The target was a cyclophilin-like fold protein from Gammaproteobacteria.

Target sequence: MMKKYLITFLLGFGLMYLSPVYAQPGGKGEYHPIQIRVINGNQSMISATLNNSQAAMDFLAMLPITLTLKDYGHNEKVAGLPQKLSTAGSPDGYTPSVKDIAYYAPWGNMAIYRQNFEYSRGLVQLGSIDYGMDILDISGPIQVIIEAVDEQPQ

Starting minibinder sequence: DEEEEEREALLDFPPDMARNIVEQAAEDLGLELSEEEIEEFATEFREQLKEAVLNGEGDFSFDNDLGMAKEIINKSDVAARQSLQ

Backbone model:
Amino acid sequence: MMKKYLITFLLGFGLMYLSPVYAQPGGKGEYHPIQIRVINGNQSMISATLNNSQAAMDFLAMLPITLTLKDYGHNEKVAGLPQKLSTAGSPDGYTPSVKDIAYYAPWGNMAIYRQNFEYSRGLVQLGSIDYGMDILDISGPIQVIIEAVDEQPQ
Amino acid sequence: DEEEEEREALLDFPPDMARNIVEQAAEDLGLELSEEEIEEFATEFREQLKEAVLNGEGDFSFDNDLGMAKEIINKSDVAARQSLQ
């Protein structure tokens, strides 16, 4: 009397085939992870992900970079970039959400949104923060180094 | 044409962005503004920025536009009442 428990057939292995090696679908589309590391004071770290826009790819190509993030109003940290980014293929503007990393083309500035903001013509999203946003609650300038993270889920 | 798109963005400078630059300018000047003063200066900033863009004047950067906001505040009655700046 042997009960064969063929129950398991379900592994369903999505993962099996498609390589789970790849990664879980924690997000969609392509990922370009970066780190924003505070280098004056605490040496804290912020994790973020860039999108696939031409502006984001131009930004990725200039990393690593050292910037000073300054307060701008109550809702942003901003820094000038050493080069303009191409906004080809991006919408004329967009409405940022909290944690967004964006580029304001007329000023050539990177901006990190600490609150939602209104539609802004000339604003292009580069990506968003995943972790560590609260580090930006510190008043005053924050020196950071921004660097690409190796994006291979093995 | 990206340069033209940038000028078009400045011609439609967001109202909340203008409030932000006025608040930053006031902070840099050591002044405290009421909400009504912020709205008034932000409206004037947007008008002056638009005029400068249409006239082909100026180098539009964060620092230069912040300077424009400071000039607007400094010429106002608010700055005159502080009398020591």

Every structure and outcome here came from a prediction model, and none from an assay.

Design 1, E2A/L10A, was far less likely to bind than the start, by the model. In binder helix 1, Glu2 had hydrogen-bonded to target Ser86 and the backbone of Thr87, while Leu10 lay against target Pro106. Ala2 held no lasting contact, and Ala10 hardly reached the proline. Polar and nonpolar contacts went together, so their costs could not be separated. The start remained the working design.

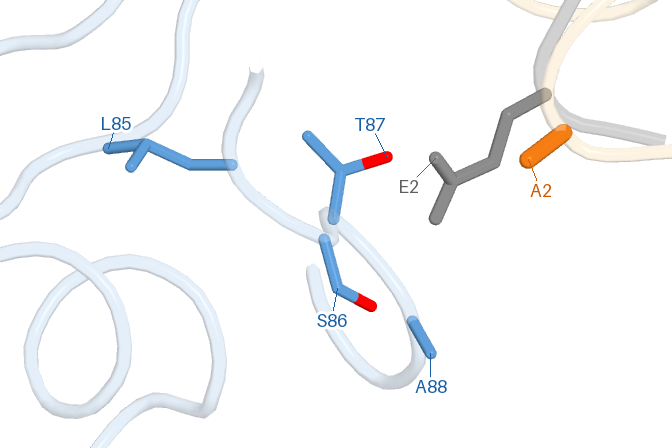
E2A, with the old side chain in gray, the new one in orange and target residues Leu85 to Ala88 in blue. These views use one predicted model apiece and draw its polar contacts as dashes; the text goes by what most predictions agree on, which may be fewer bonds.

Design 2 carried E6L/P14R, and its predicted chance of binding fell sharply. In helix 1, Leu6 still met target Ala105 and Pro106 but could not keep glutamate's salt bridge to Lys84. In the following binder loop, Pro14 had rested on target Glu118 and Ser120, whereas Arg14 met only Glu118. Binder Glu2 also lost its contacts, though others appeared, including a salt bridge from binder Asp63 to target Lys70. Removing a rigid proline may have loosened the loop, but neither substitution was tested alone. Both were dropped.

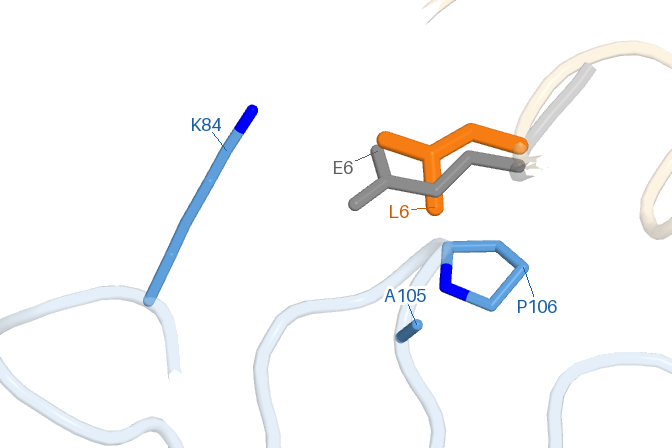
E6L beside target Lys84, Ala105 and Pro106.

Design 3, E6D/P15W/N20D, was modelled as about as likely to bind as the start and was not kept. The shorter Asp6 preserved the salt bridge to target Lys84. In helix 2, Trp15 made a backbone hydrogen bond to target Glu118, which proline had only grazed. Binder Asp20 stayed on target Tyr72 but lost asparagine's contact with Gly73 and hydrogen bond to Asn75, and it put a negative charge near Glu76. Gains and losses may have cancelled.

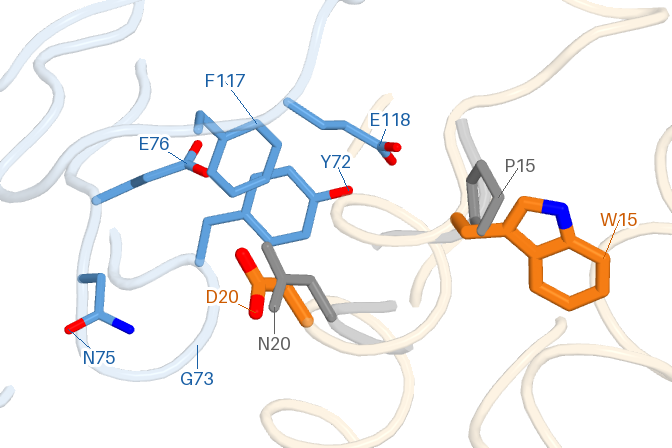
N20D and P15W with target Tyr72, Asn75, Glu76 and Glu118.

With E8L/I21M, design 4 was more likely to bind, by the model. In helix 1, Glu8 had lain against target Arg121; Leu8 hydrogen-bonded to it through the backbone, and binder Asp12 gained a salt bridge to the same arginine. In helix 2, Ile21 had touched target Tyr72 and Trp107, while Met21 touched only Trp107. Flexible methionine may have fitted the indole ring better, or the new salt bridge may have helped, but the credit could not be assigned. This became the working design.

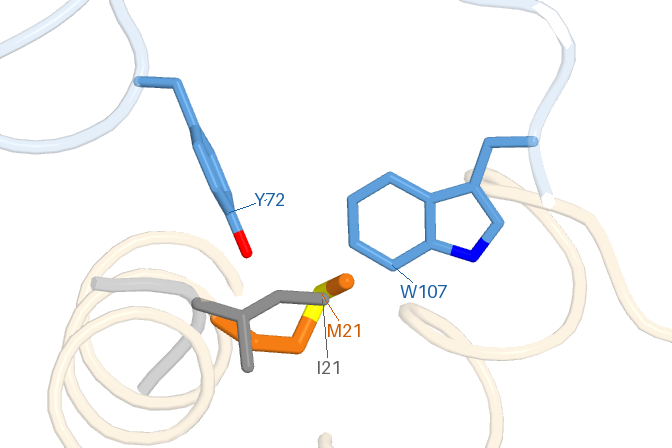
I21M next to target Tyr72 and Trp107.

Design 5 added E6Q/L8M, which left the predicted likelihood of binding essentially unchanged. Binder Gln6 exchanged the salt bridge with target Lys84 for hydrogen bonds to Thr87 and the backbone of Leu85, suggesting that a neutral amide could stand in for the acid. Binder Met8 kept the bond to target Arg121, as might be expected of a backbone contact. Neither was carried forward.

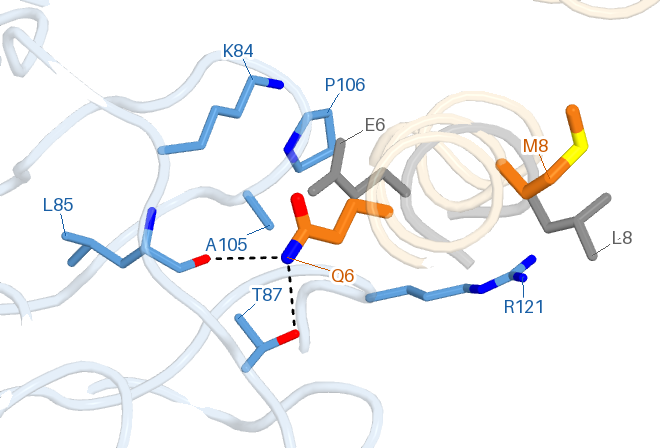
E6Q and L8M with target Lys84, Leu85, Thr87 and Arg121.

Design 6, L8Y/L10F/F13L, came out less likely to bind in the model and was discarded. Binder Phe10 extended leucine's contact with target Pro106 to Tyr104 and Trp107. In the binder loop, however, Phe13 had packed against both of those rings, and Leu13 only brushed Tyr104. Binder Tyr8 also lost the backbone bond to target Arg121. One reading was that a ring at position 10 could not make up for the ring removed at 13.

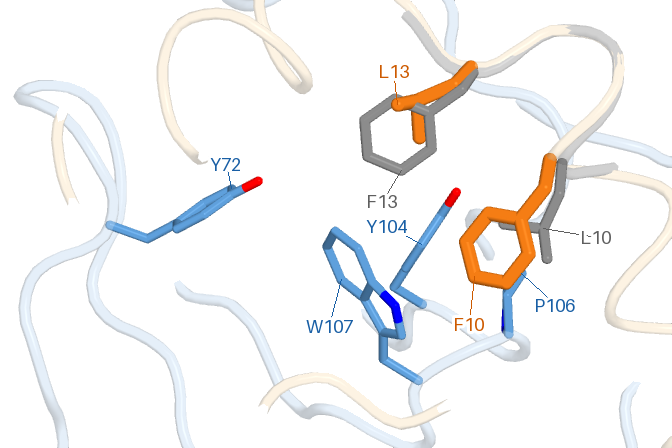
L10F and F13L among target Tyr72, Tyr104, Pro106 and Trp107.

For design 7, A9R/F13I/N20D, the model made binding far less likely. In helix 1, Ala9 had sat against target Arg121; Arg9 reached a salt bridge with target Asp92 but placed its positive charge beside that arginine. Binder Ile13 kept target Trp107 and lost Tyr104, while binder Asp20 again gave up target Asn75 and approached Glu76. Since N20D had been tolerated in design 3, positions 9 and 13 seemed the likelier causes. The working design stood.

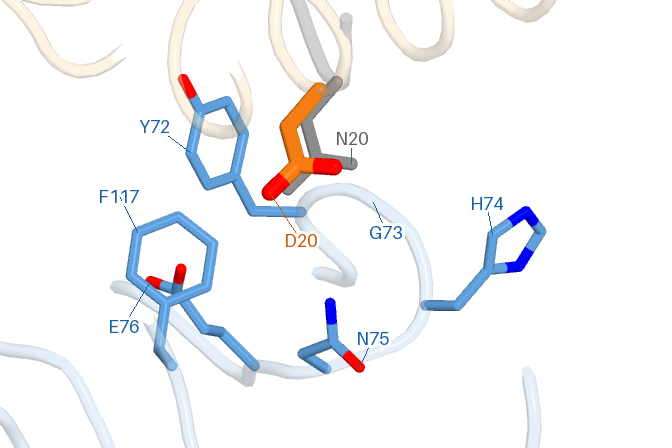
N20D facing target Tyr72 to Glu76 and Phe117.

Design 8 combined F13Y/S61V and was much less likely to bind, by the model. Binder Phe13 had lain on target Tyr104 and Trp107, and Ser61, in the loop before binder helix 4, had only skimmed Trp107. The variant could not be placed reliably on the target, so no new contacts were available to explain the result. The added hydroxyl may have been hard to accommodate among the rings, though valine could also have been responsible. Neither was kept.

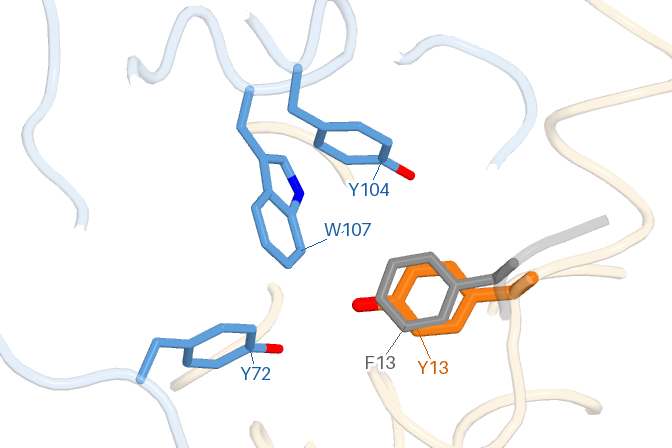
F13Y laid onto the working design's pose, with target Tyr72, Tyr104 and Trp107.

In design 9, N20Y/F62W made no clear difference to the predicted chance of binding. Binder Tyr20 retained asparagine's contacts, including the hydrogen bond to target Asn75, and added packing against Asn75 and Phe117. In helix 4, Trp62 met target Tyr72 and Trp107 just as phenylalanine had. Both sites apparently had room for larger side chains, but the pair brought no benefit and was set aside.

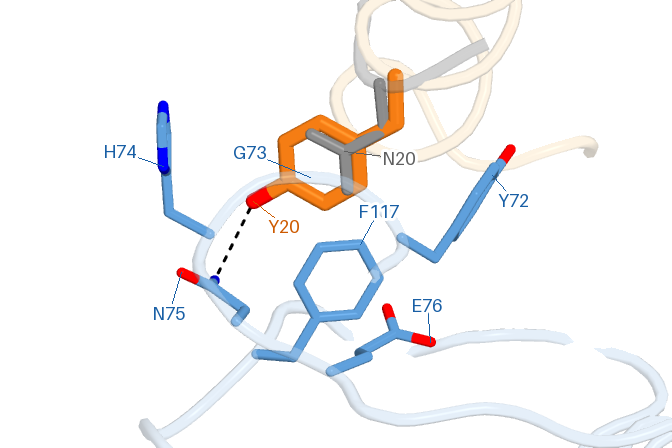
N20Y alongside target Tyr72, Gly73, Asn75 and Phe117.

Design 10, E6I/D16Y/S61N, was neither more nor less likely to bind in the model. At the start of helix 2, Asp16 had lain against target Phe117 and Glu118, acid beside acid. Tyr16 removed that pairing and hydrogen-bonded to target Tyr113 and Ser120. Meanwhile binder Ile6 lost the salt bridge to target Lys84, binder Glu2 and Leu8 lost hydrogen bonds, and Asn61, like serine, scarcely met target Trp107. Losses along helix 1 may have offset a gain at 16. The working design was retained.

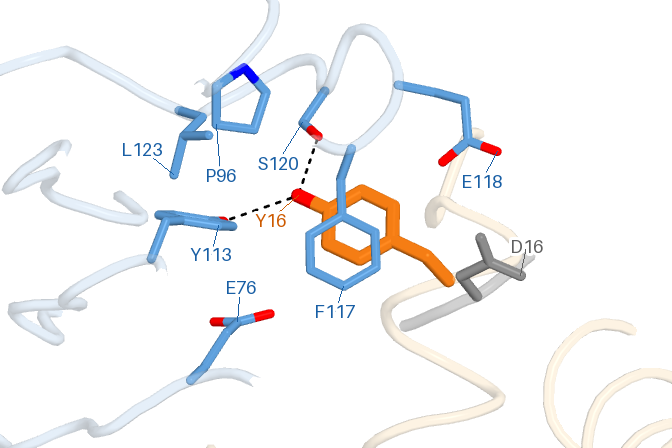
D16Y with target Tyr113, Phe117, Glu118 and Ser120.

M17E/M21D left design 11 far less likely to bind, as computed. In helix 2, Met17 had nestled among target Tyr72, Tyr104, Trp107 and Phe117. Glu17 kept the backbone bond to Tyr72 but lost Tyr104 and Trp107 and sat near target Glu76. Binder Asp21 also left Trp107, hydrogen-bonding to Tyr72 instead. Carboxylates are costly to take out of water, which probably made them poor replacements for methionine on this aromatic surface. Both were rejected.

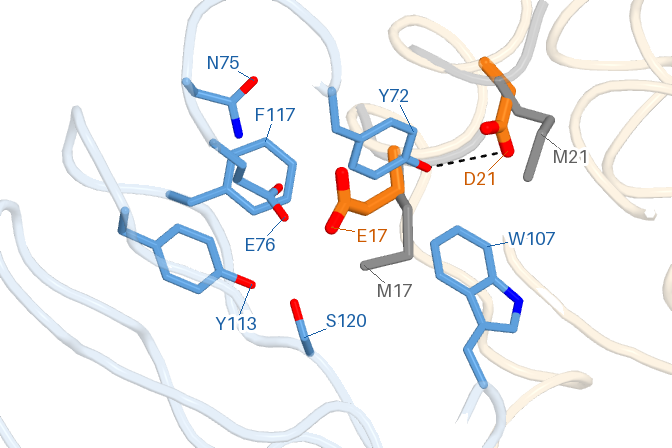
M17E and M21D with target Tyr72, Glu76, Trp107 and Phe117.

Design 12, S61W/F62V, showed a large drop in the modelled likelihood of binding and was abandoned. Binder Phe62 had covered target Tyr72 and Trp107, with Ser61 at the margin. The model found no dependable arrangement for the new complex, leaving the cause open. A small, branched valine may have served poorly in helix 4, or tryptophan may have crowded the preceding loop.

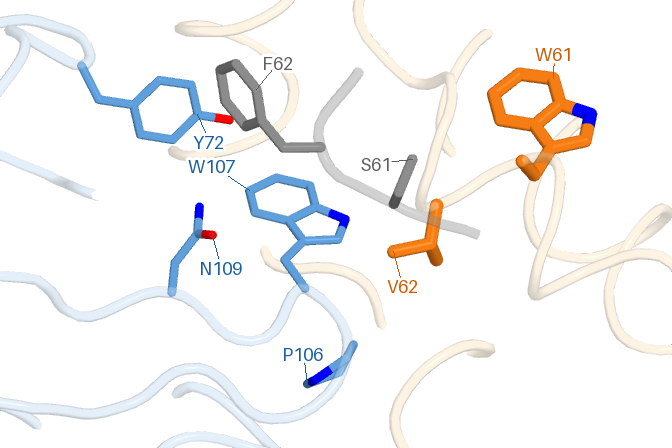
F62V and S61W laid onto the working design's pose, with target Tyr72, Pro106, Trp107 and Asn109.

Design 13 introduced D12R/P15V/F60Y and was predicted to be less likely to bind. In the binder loop, Arg12 replaced aspartate's salt bridge to target Arg121 with two neighbouring positive charges. Binder Val15 and Tyr60, at positions that had hardly touched the target, gained backbone hydrogen bonds to Glu118 and Trp107 respectively. Charge repulsion was the most plausible cost, although it was not isolated. None of the three was adopted.

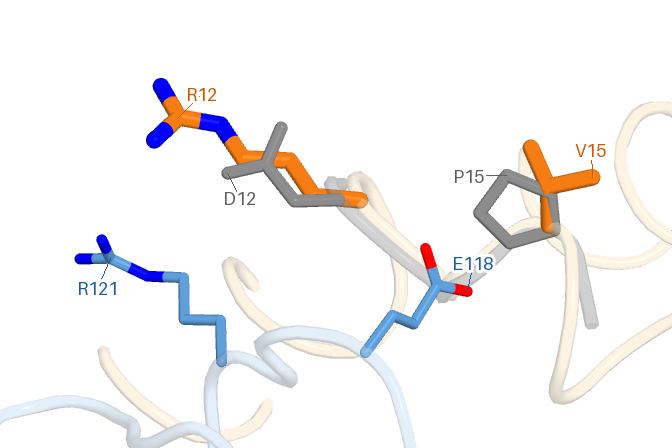
D12R and P15V near target Glu118 and Arg121.

Design 14 introduced E6D/D16G/S61N, and binding became more likely, by the model. Binder Asp6 kept the salt bridge to target Lys84 and touched Pro106 as well as Ala105. Binder Gly16 preserved the backbone bond to target Glu118 while shedding aspartate's packing and its like charge. Asn61 remained marginal, and binder Leu8 and Asp12 lost their polar bonds to target Arg121. Relieving repulsion while holding on to Lys84 may explain the gain, though no single substitution could be credited. This became the working design.

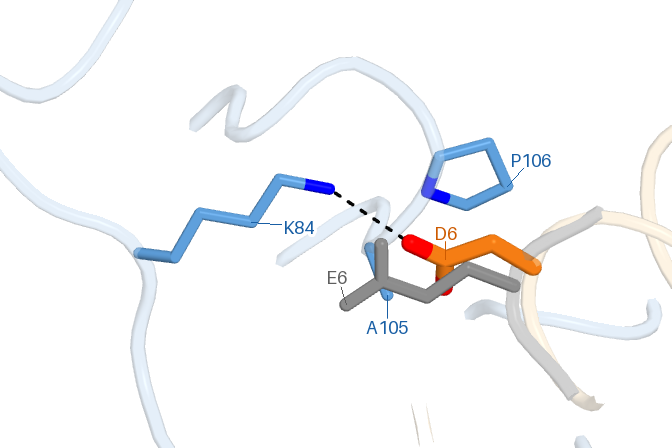
E6D beside target Lys84, Ala105 and Pro106.

Design 15, N20A/E23Q, was about level with the working design in predicted likelihood of binding. In helix 2, Ala20 kept target Tyr72 but lost Gly73 and the hydrogen bond to Asn75, and Gln23 lost glutamate's faint contact with target Gly73 and His74. Binder Asp12 regained its salt bridge to target Arg121. The Asn75 bond therefore seemed either dispensable or easily compensated. The pair was not kept.

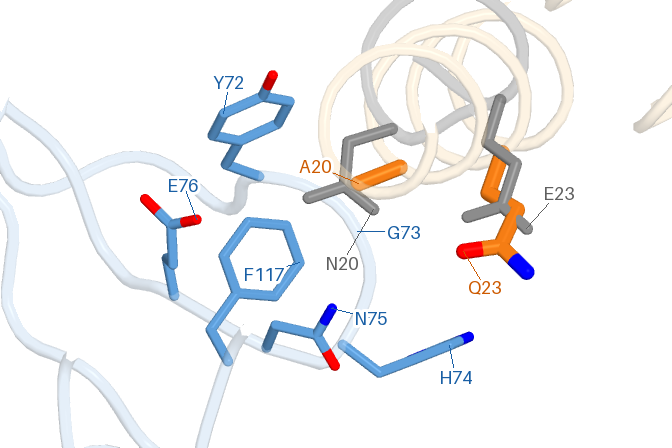
N20A and E23Q facing target Tyr72 to Glu76 and Phe117.

With E5A/F60H/S83L, design 16 had much the same computed chance of binding. In helix 1, Ala5 removed both a salt bridge to target Arg121 and a like charge near target Asp92, perhaps an even trade. In the binder loop, His60 stayed at the fringe of target Pro106, as phenylalanine had, and position 83 in helix 5 made no sustained contact before or after. The working design did not change.

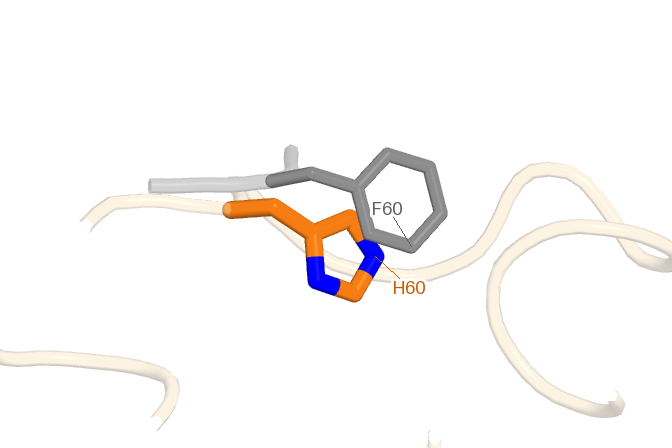
F60H, with no target residue close enough to be drawn.

Design 17, R19Y/N61L/F62T, was about equally likely to bind, by the model, and was not adopted. In helix 2, Tyr19 lost arginine's glancing contact with target Glu118. Binder Thr62 kept target Trp107 but lost Tyr72, and binder Asp65 lost its hydrogen bond to Trp107. In return, binder Leu61 made a backbone bond to that tryptophan and Leu10 reached both it and target Tyr104. These gains may have covered for the missing ring at 62.

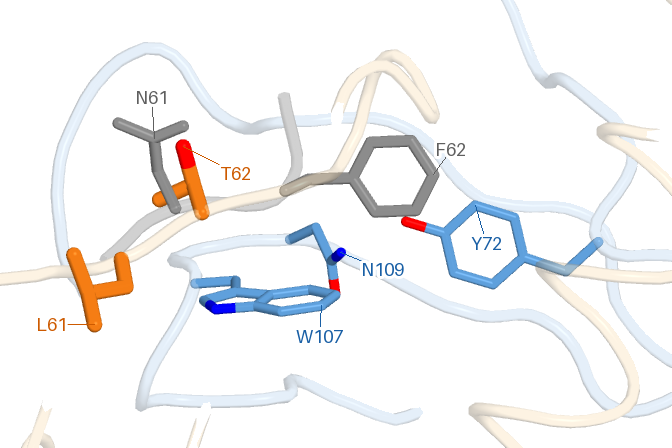
F62T and N61L with target Tyr72, Trp107 and Asn109.

The best overall was design 14, which carried E6D/E8L/D16G/I21M/S61N relative to the start. It was predicted to be more likely to bind than the start, with a confidently modelled interface.

Final sequence: DEEEEDRLALLDFPPGMARNMVEQAAEDLGLELSEEEIEEFATEFREQLKEAVLNGEGDFNFDNDLGMAKEIINKSDVAARQSLQ

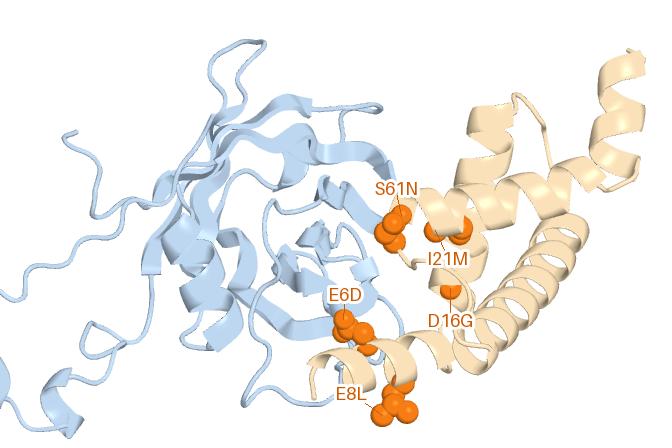
The final complex, with the target in pale blue, the binder in pale orange and the side chains that differ from the start as orange spheres.

The predictions favored a binder that covered target Tyr72, Tyr104, Trp107 and Phe117 with nonpolar side chains, supplied here by Phe13, Met17, Met21 and Phe62, with Leu10 on neighbouring target Pro106. Every design that replaced Phe13 fared worse, whereas position 62 accepted tryptophan or, alongside Leu61, threonine. Around this patch, the favored binder had Pro14 against target Glu118 and Ser120, an uncharged Gly16 bonding to Glu118 through its backbone, and a small Ala9 against target Arg121. Binder Glu2 and Asp6 added polar contacts to target Ser86, Thr87 and Lys84, although positions 6 and 20 tolerated varied chemistry.

The predictions disfavored designs with acids at binder positions 17 and 21, arginine at 9 or 12 beside target Arg121, arginine in place of Pro14, alanines at both 2 and 10, or Trp61 with Val62. Because substitutions always came in groups, each preference at a single position remained an inference.